# Side-chain swaps in a minibinder for a Clostridia protein

The target is a ribonuclease H1 N-terminal domain-containing protein from Clostridia.

Target sequence: MTKSKAKKWYAIKDGKGVKNKILTSWTECEKLVKGYPAIYKSFKSEEEAKQYLFQIKDTDIPEVRKIYKKGRECKEKRKSTTKPLNGVRIPNELYEIIEQKANRDNVKIEKLVIEALQMVFE

Starting binder sequence: SDEREEEIRRLYRRLDELAERTATPAIAIIARANAYNGAGKKMKGALSAREAQRALARLHREYVREKRRLLDEIRALQ

Modelled complex:
């Protein structure tokens, strides 16, 4: 392993238990972003990392997260905008709405679909 | 002011209501896409997968439009 690689500055706007943090270790950064819908980016300079954190207000995190998911600023690979549910591709936002309803009703999504089938057939 | 904060809270409640109202038809479309009897025959009101995808896409566009309208109203009060 070489230690001569270019230094990186990881700016974490919103991570697991942290906000507005700058790190130079991927190992530490990974712990804070893995398994969490984090908002973070790497830079070649500390100043760019600081500007990134400054430009995003904490109150804008929900809106920035939407942009991040849509892949305008942070997308490295294309992500699907739909996912399968009972053999039908459904827009991700509608899936999230269905999940929220299932959680509020304390039932699984499958139960909601079965109940809706019963209502369609009376 | 208290009135301004109350209106913002009311608009957030409307966003939650919009999501709930949208969930019901979304689930119904998925159910109709799965409306087959044990012999695999389409039942009354069934949708093909393509028809369901078109209906879901339409519902999604309407949801996004209405959600954007409410978010714009909230932003204007802040």
């Amino acid at each position: 392993m070489t230690k001569s690689k270019a230094k990186k500055w990881y700016a974490i706007k919103d991570g697991k238990g942290v906000k507005n943090k700058i790190l130079t270790s991927w190992t530490e950064c990974e712990k804070l972003v893995k398994g969490y819908p984090a908002i973070y980016k790497s830079f070649k300079s500390e100043e760019e990392a600081k500007q990134y954190l400054f430009q995003i207000k904490d109150t804008d995190i929900p809106e920035v997260r939407k942009i991040y998911k849509k892949g305008r600023e942070c997308k490295e690979k294309r992500k699907s905008t739909t996912k399968p549910l009972n053999g039908v591709r459904i827009p991700n936002e509608l899936y999230e709405i269905i999940e929220q309803k299932a959680n509020r009703d304390n039932v699984k999504i499958e139960k909601l679909v079965i109940e809706a089938l019963q209502m369609v057939f009376e | 002011s208290d009135e301004r904060e109350e209106e913002i809270r009311r608009l957030y409640r409307r966003l939650d209501e919009l999501a709930e109202r949208t969930a019901t038809p979304a689930i119904a479309i998925i159910a109709r896409a799965n409306a087959y009897n044990g012999a695999g025959k389409k039942m009354k009101g069934a949708l093909s997968a393509r028809e369901a995808q078109r209906a879901l896409a339409r519902l999604h566009r309407e949801y996004v439009r209405e959600k954007r309208r409410l978010l714009d109203e909230i932003r204007a009060l802040q």

Every structure and binding effect described here is computed rather than measured.

## The middle of the binder's helices

What does I30F/N34T/H60Y do to the starting binder? Predicted affinity decreases sharply, so the start remains the template, the best design so far and the one that receives the next swaps. In it, I30 rests against the target's L85, I90 and V113, N34 hydrogen-bonds to the backbone of target N86, and H60 hydrogen-bonds to target E93. The variant cannot be placed reliably on the target, leaving the responsible swap unknown.

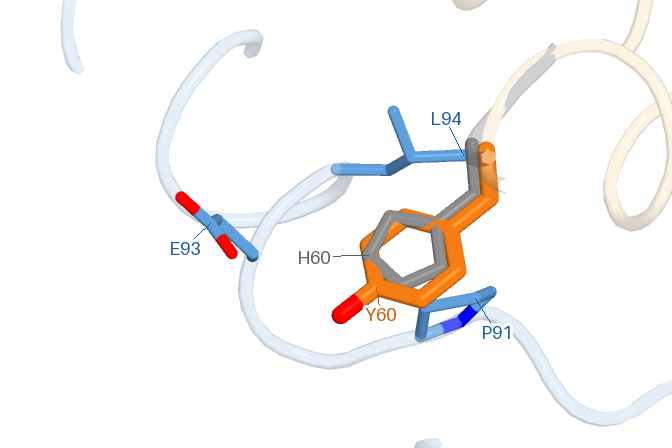
H60Y beside target P91, E93 and L94, with the old side chain in gray, the new one in orange and target residues in blue. Dashes in these pictures mark polar contacts in a single prediction; the discussion ignores those that don't recur across predictions.

How does D16S/N34I/H60F fare? It is predicted to be very damaging, and no dependable complex emerges. Binder D16 has no steady partner, which points toward the other swaps. Phenylalanine cannot reproduce histidine's hydrogen bond to target E93, though its effect is not separable from that of N34I.

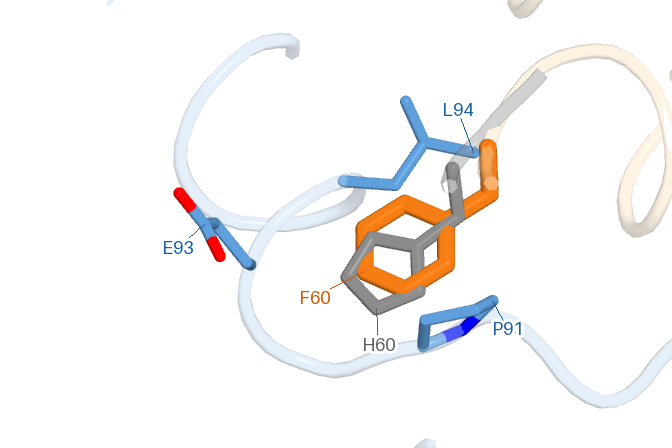
H60F with target P91, E93 and L94.

What about R32Q/R75M? Computed binding stays about level, and the template is kept. Binder position 32 trades contact with target V120 for F121, while position 75 on helix 2 has no lasting contact either way. Neither arginine appears essential.

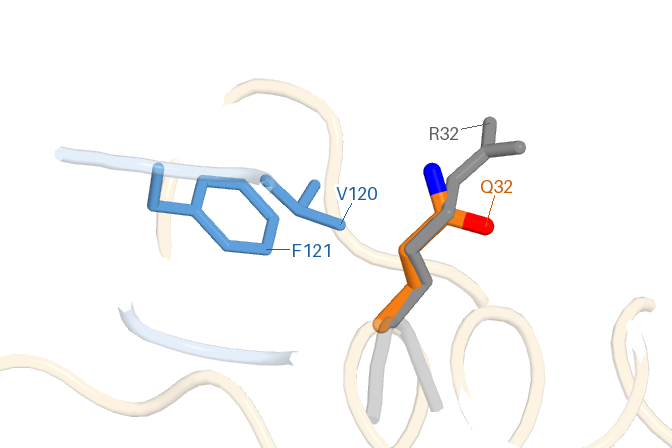
R32Q near target V120 and F121.

What happens with I27E/H60I? Computed binding goes down steeply. The binder's I27 normally nestles among target I98, K101, L112 and V113. Glutamate would bring a charge into these largely nonpolar surroundings, while H60I removes the ring that bonds to target E93. Either could explain the loss, but there is no trustworthy structure to check.

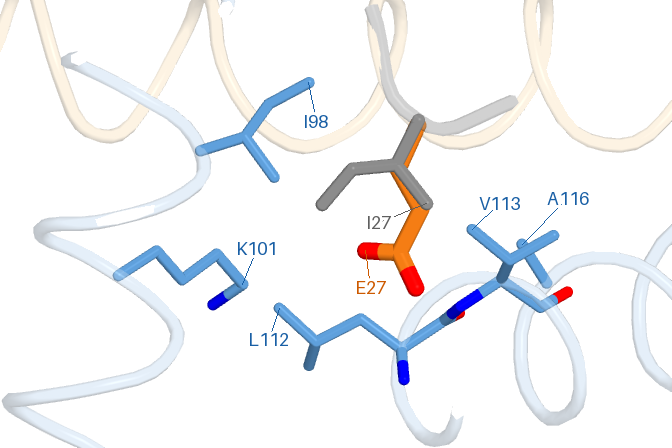
I27E, overlaid on the template's pose, among target I98, K101, L112, V113 and A116.

How does the binder respond to A31R/R75P? This design is expected to be a far weaker binder, and its placement is uncertain. The small A31 sits against target A116 and L117, probably with little room for arginine. Proline could also disrupt helix 2, even at a position away from the target.

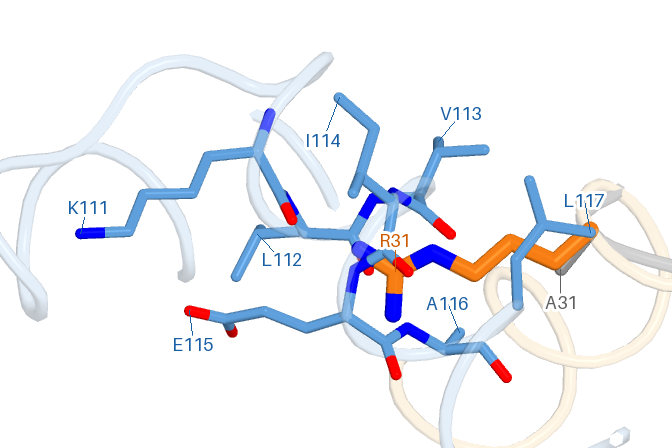
A31R, overlaid on the template's pose, beside the target stretch from K111 to L117.

## Along helix 1 and across to helix 2

What is the effect of E20R/Y63F? Predicted affinity decreases greatly. The binder's E20 forms a salt bridge with target K101, whereas arginine loses that pairing and lies against the similarly charged target R104. Binder F63 keeps the tyrosine's contact with target I97 and adds E93, so the charge reversal looks the likelier cause.

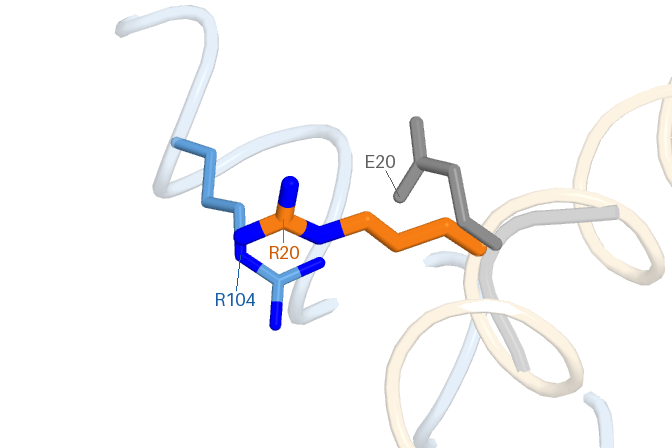
E20R next to target R104, with the old binder superimposed on the new pose.

What comes of the two alanine swaps in A31I/A35I? Together they are predicted to be severely damaging. The alanines face target A116, L117 and F121, a nonpolar surface that should suit isoleucine chemically. The extra branched bulk may hold the helices apart, although no reliable bound arrangement is available to show it.

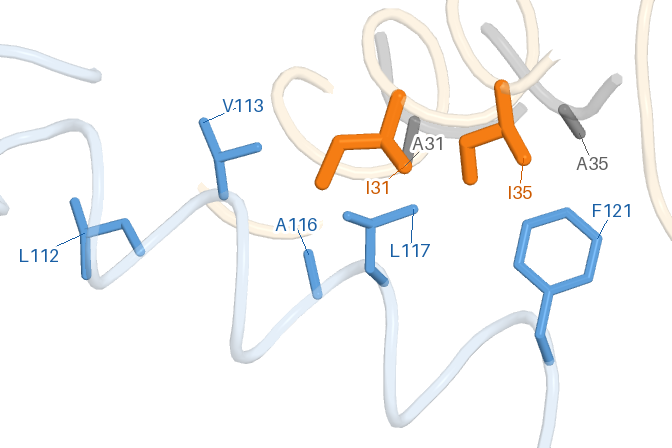
A31I and A35I facing target L112, V113, A116, L117 and F121.

Where does E20D/T22L/Y36K land? It is predicted to be tolerated, with no clear gain, and is not carried forward. Binder D20 makes a salt bridge with target R104 in place of K101, L22 only grazes target I97, and position 36 still has no steady partner. On helix 2, Q53 gains a hydrogen bond to the backbone of target R89 while K67 loses its salt bridge to target E93, so the changes may cancel.

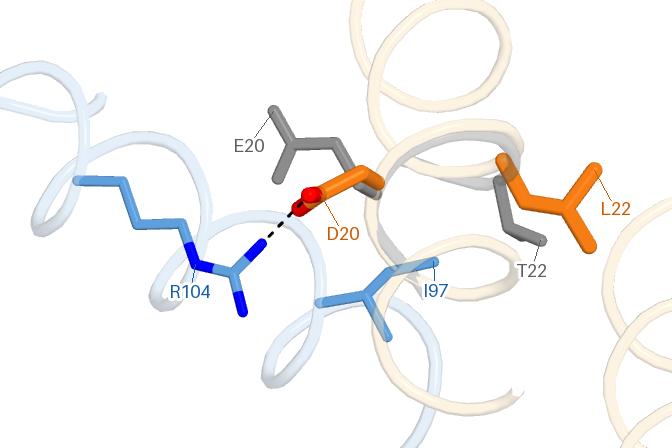
E20D and T22L with target I97 and R104, the old binder superimposed on the new pose.

How does A52M/H60Y/L71V compare? Computed binding goes down a long way, with no credible docked structure. In the template, A52 just brushes target V88 and L71 has no stable contact, while H60 engages target P91, E93 and L94. Another poor design lacking H60 suggests that the histidine matters, though it has not been swapped alone.

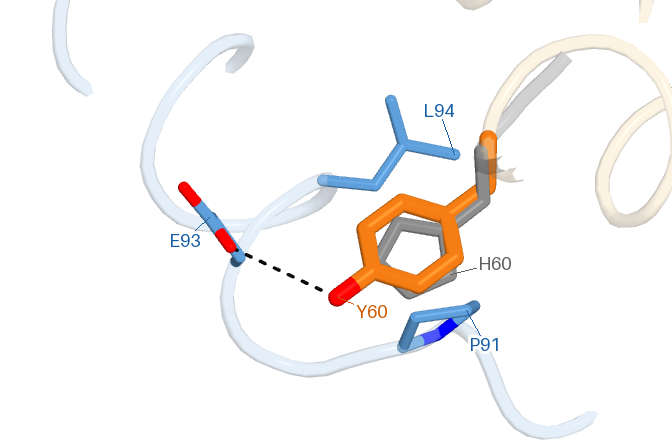
H60Y alongside target P91, E93 and L94.

What does A23P/A33P bring? A much weaker binder is expected. Binder A23 touches target K101, and A33 lies at the fringe of target V88. Proline lacks the backbone hydrogen that a helix relies on, so two of them plausibly distort helix 1, which would fit the absence of a well-defined complex.

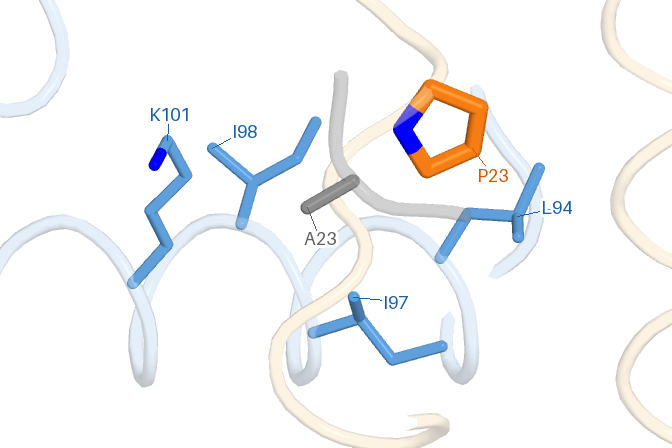
A23P, overlaid on the template's pose, near target L94, I97, I98 and K101.

## Around the target's helix from L112 to F121

What follows from A28M/N34V? Predicted affinity increases, and this design becomes the template. Where A28 hardly reached target A116, methionine extends to target M119. V34 gives up the hydrogen bond to target N86 but still leans on that residue and now meets target L117. Added nonpolar contact seems to outweigh the lost bond, though the credit belongs to the pair.

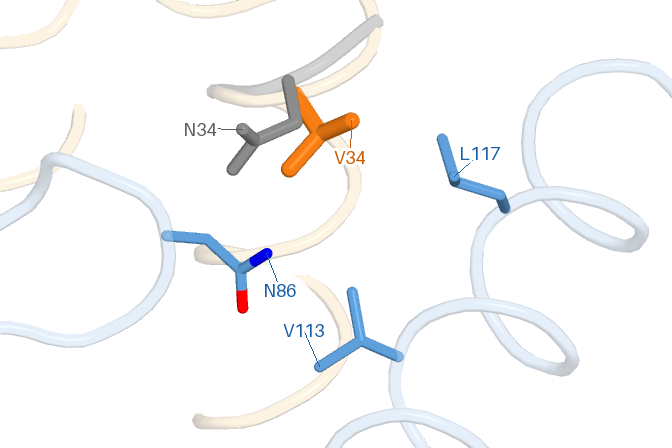
N34V with target N86, V113 and L117.

On this template, what does R32W/A35I/A52M do? It is predicted to be highly damaging. Each new side chain finds a partner on the target: W32 meets V120, I35 meets L117 and F121, and M52 meets V88. However, binder M28 loses target M119, and binder I30 and V34 both lose target N86. The larger residues may make their contacts at the expense of the existing fit.

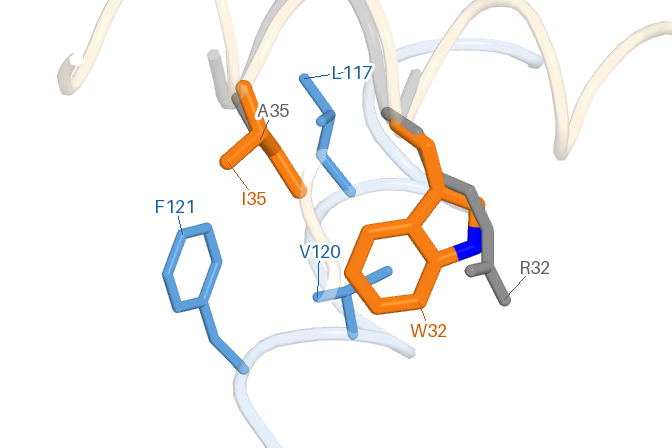
A35I and R32W beside target L117, V120 and F121.

And E20Q/A31V/K67A? Computed binding goes down sharply. Binder V31 adds target V120 to the alanine's contacts, but the binder shifts and its M28 comes off target M119. K67A removes the salt bridge to target E93, and the neutral Q20 rests on target R104 with no charge to offer. Crowding at position 31 and lost charge pairing could both contribute.

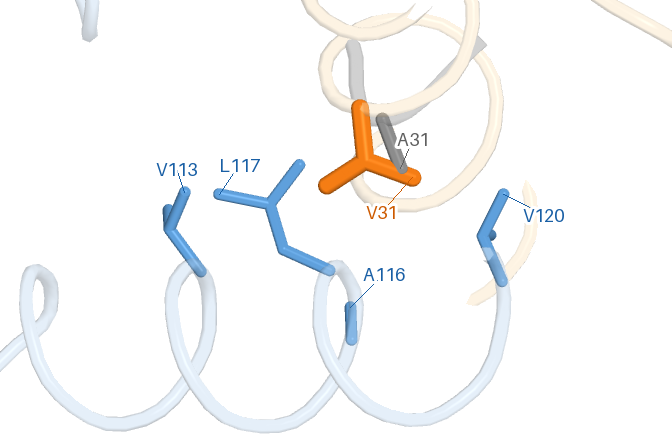
A31V among target V113, A116, L117 and V120, with the old binder superimposed on the new pose.

How does R32K/L56S turn out? Predicted affinity is essentially unchanged, and the template stands. Lysine skims target V120 just as arginine did. Serine keeps the leucine's contact with target I90 but drops L94, and binder A19 parts from target I97. The contacts do not explain why these losses cost so little.

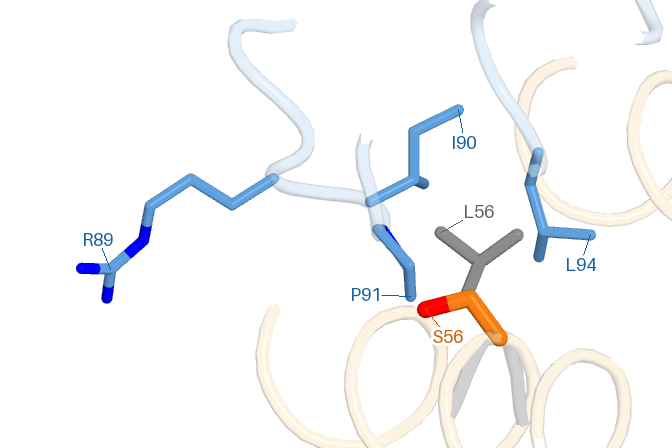
L56S near target R89, I90, P91 and L94, with the old binder superimposed on the new pose.

## The target's strands and neighboring helices

What does I30V/Q53E change? The pair is predicted to be advantageous and is carried forward as the new template. Binder Q53 made only glancing contact with target V88 and R89. E53 settles against both, hydrogen-bonds to the R89 backbone and forms a salt bridge with target R78, which neutral glutamine cannot do. The smaller V30 keeps target L85 and V113 while exchanging N86 and V88 for I90. The charge pair is an appealing explanation, but repacking at position 30 may help too.

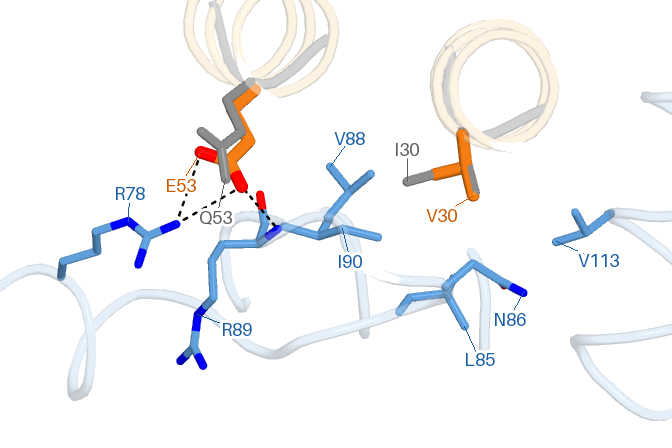
I30V and Q53E with target R78, L85, N86, V88, R89, I90 and V113.

What of the aromatic pair A19W/R32F? Predicted affinity decreases. Binder W19 keeps target I97, reaches Q55 and R104, and hydrogen-bonds to target Q100, while F32 lies on target V120. Meanwhile the binder's T22, I27 and M28 lose target I97, K101 and M119, respectively. Accommodating the rings may loosen the rest of helix 1 from the target.

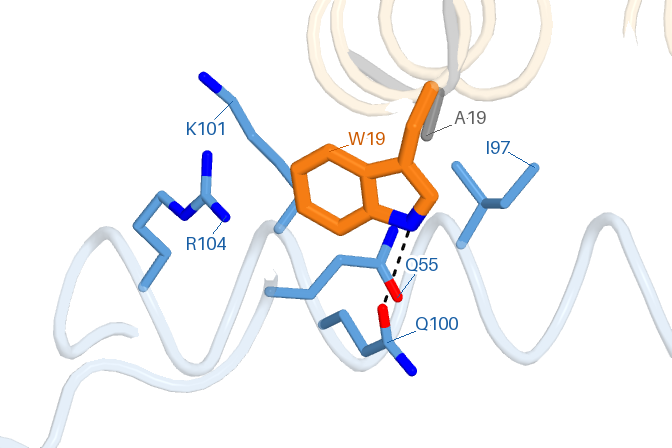
A19W with target Q55, I97, Q100, K101 and R104, the old binder superimposed on the new pose.

Does M28L/Y63H make a difference? Computed binding holds roughly steady, so neither swap is kept. Leucine retains target A116 without reaching M119, and histidine sits on target I97 as tyrosine did. This suggests that losing the M119 contact does not by itself account for the weaker predictions in other designs.

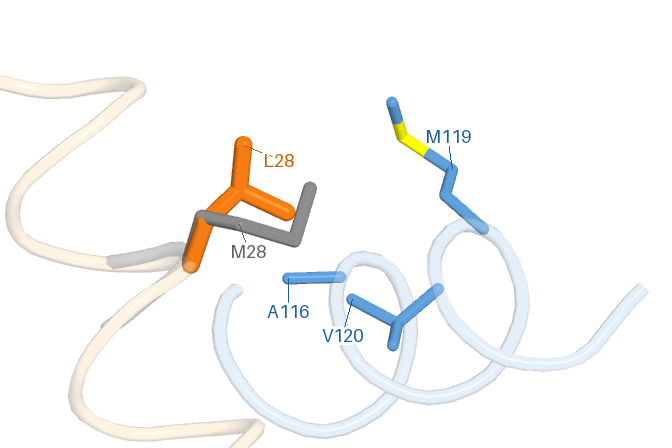
M28L beside target A116, M119 and V120.

What results from T22A/G38M/K41P? This design is expected to be a stronger binder and takes over as the template. Binder G38 had no side chain to offer, whereas the flexible, nonpolar methionine reaches target L117 and F121. A22 preserves contact with target I97, and P41 sits in a loop with no steady target partner. M38 is the likeliest contributor, although no design tests it alone.

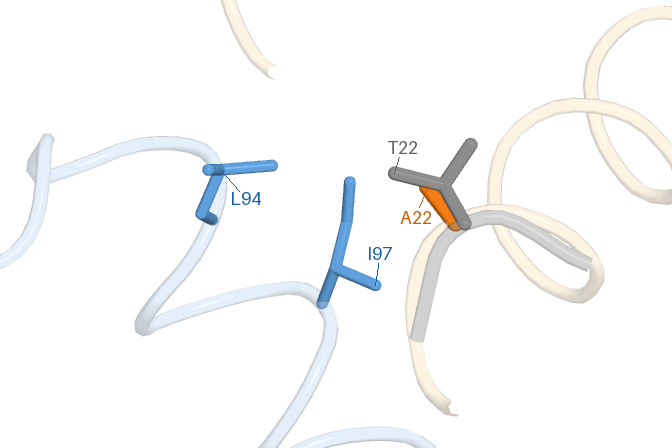
T22A near target L94 and I97.

How does I27Y/V34I/E53Y perform? Computed binding goes down heavily. Binder Y53 has no steady contact, forfeiting the salt bridge to target R78 and the hydrogen bond to target R89. Y27 keeps its target neighbors and adds A116, and I34 moves from target N86 to V88, but binder V30 loses target N86, I90 and V113. Both the missing polar anchor and the disturbed packing could be responsible.

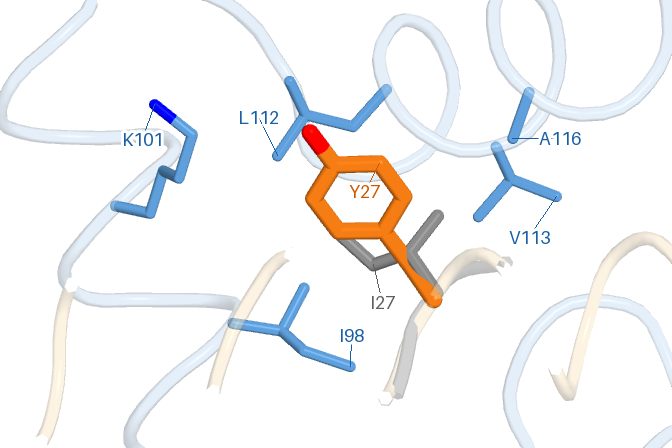
I27Y among target I98, K101, L112, V113 and A116, with the old binder superimposed on the new pose.

## The whole interface

The best design combines A28M/N34V, I30V/Q53E and T22A/G38M/K41P. Its complex is modelled with confidence, and its predicted affinity is far above that of the start.

Final sequence: SDEREEEIRRLYRRLDELAERAATPAIMIVARAVAYNMAGPKMKGALSAREAERALARLHREYVREKRRLLDEIRALQ

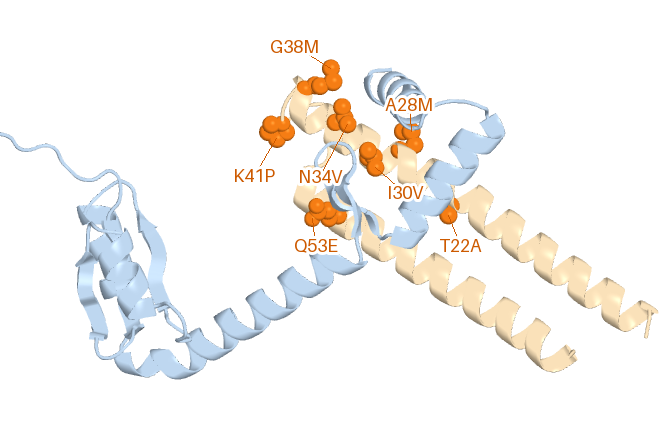
The final complex, with the target in pale blue, the binder in pale orange and side chains that differ from the start as orange spheres.

The predictions favor a closely fitted nonpolar face on the binder's helix 1. I27 sits against target I98, K101 and L112, V30 against target L85, I90 and V113, and a small A31 against target A116 and L117. V34 and M38 extend this face over target L117 and F121, and binder position 28 accepts methionine or leucine.

Around that face, they favor matched polar partners on helix 2: glutamate at 53 for target R78 and the R89 backbone, and histidine at 60 for target E93. Binder K67 also pairs with E93, though one design loses that bridge at no apparent cost. Binder position 20, near target K101 and R104, does best with an acidic residue.

The predictions argue against replacing H60, enlarging A31 or A35, putting glutamate or tyrosine at 27, adding aromatic bulk at 19, 30, 32 or 53, and placing proline within the binder's helices. Because every swap comes with others, these preferences are inferences. The broader pattern is that a larger side chain is favored when it reaches additional target surface while leaving the central packing in place.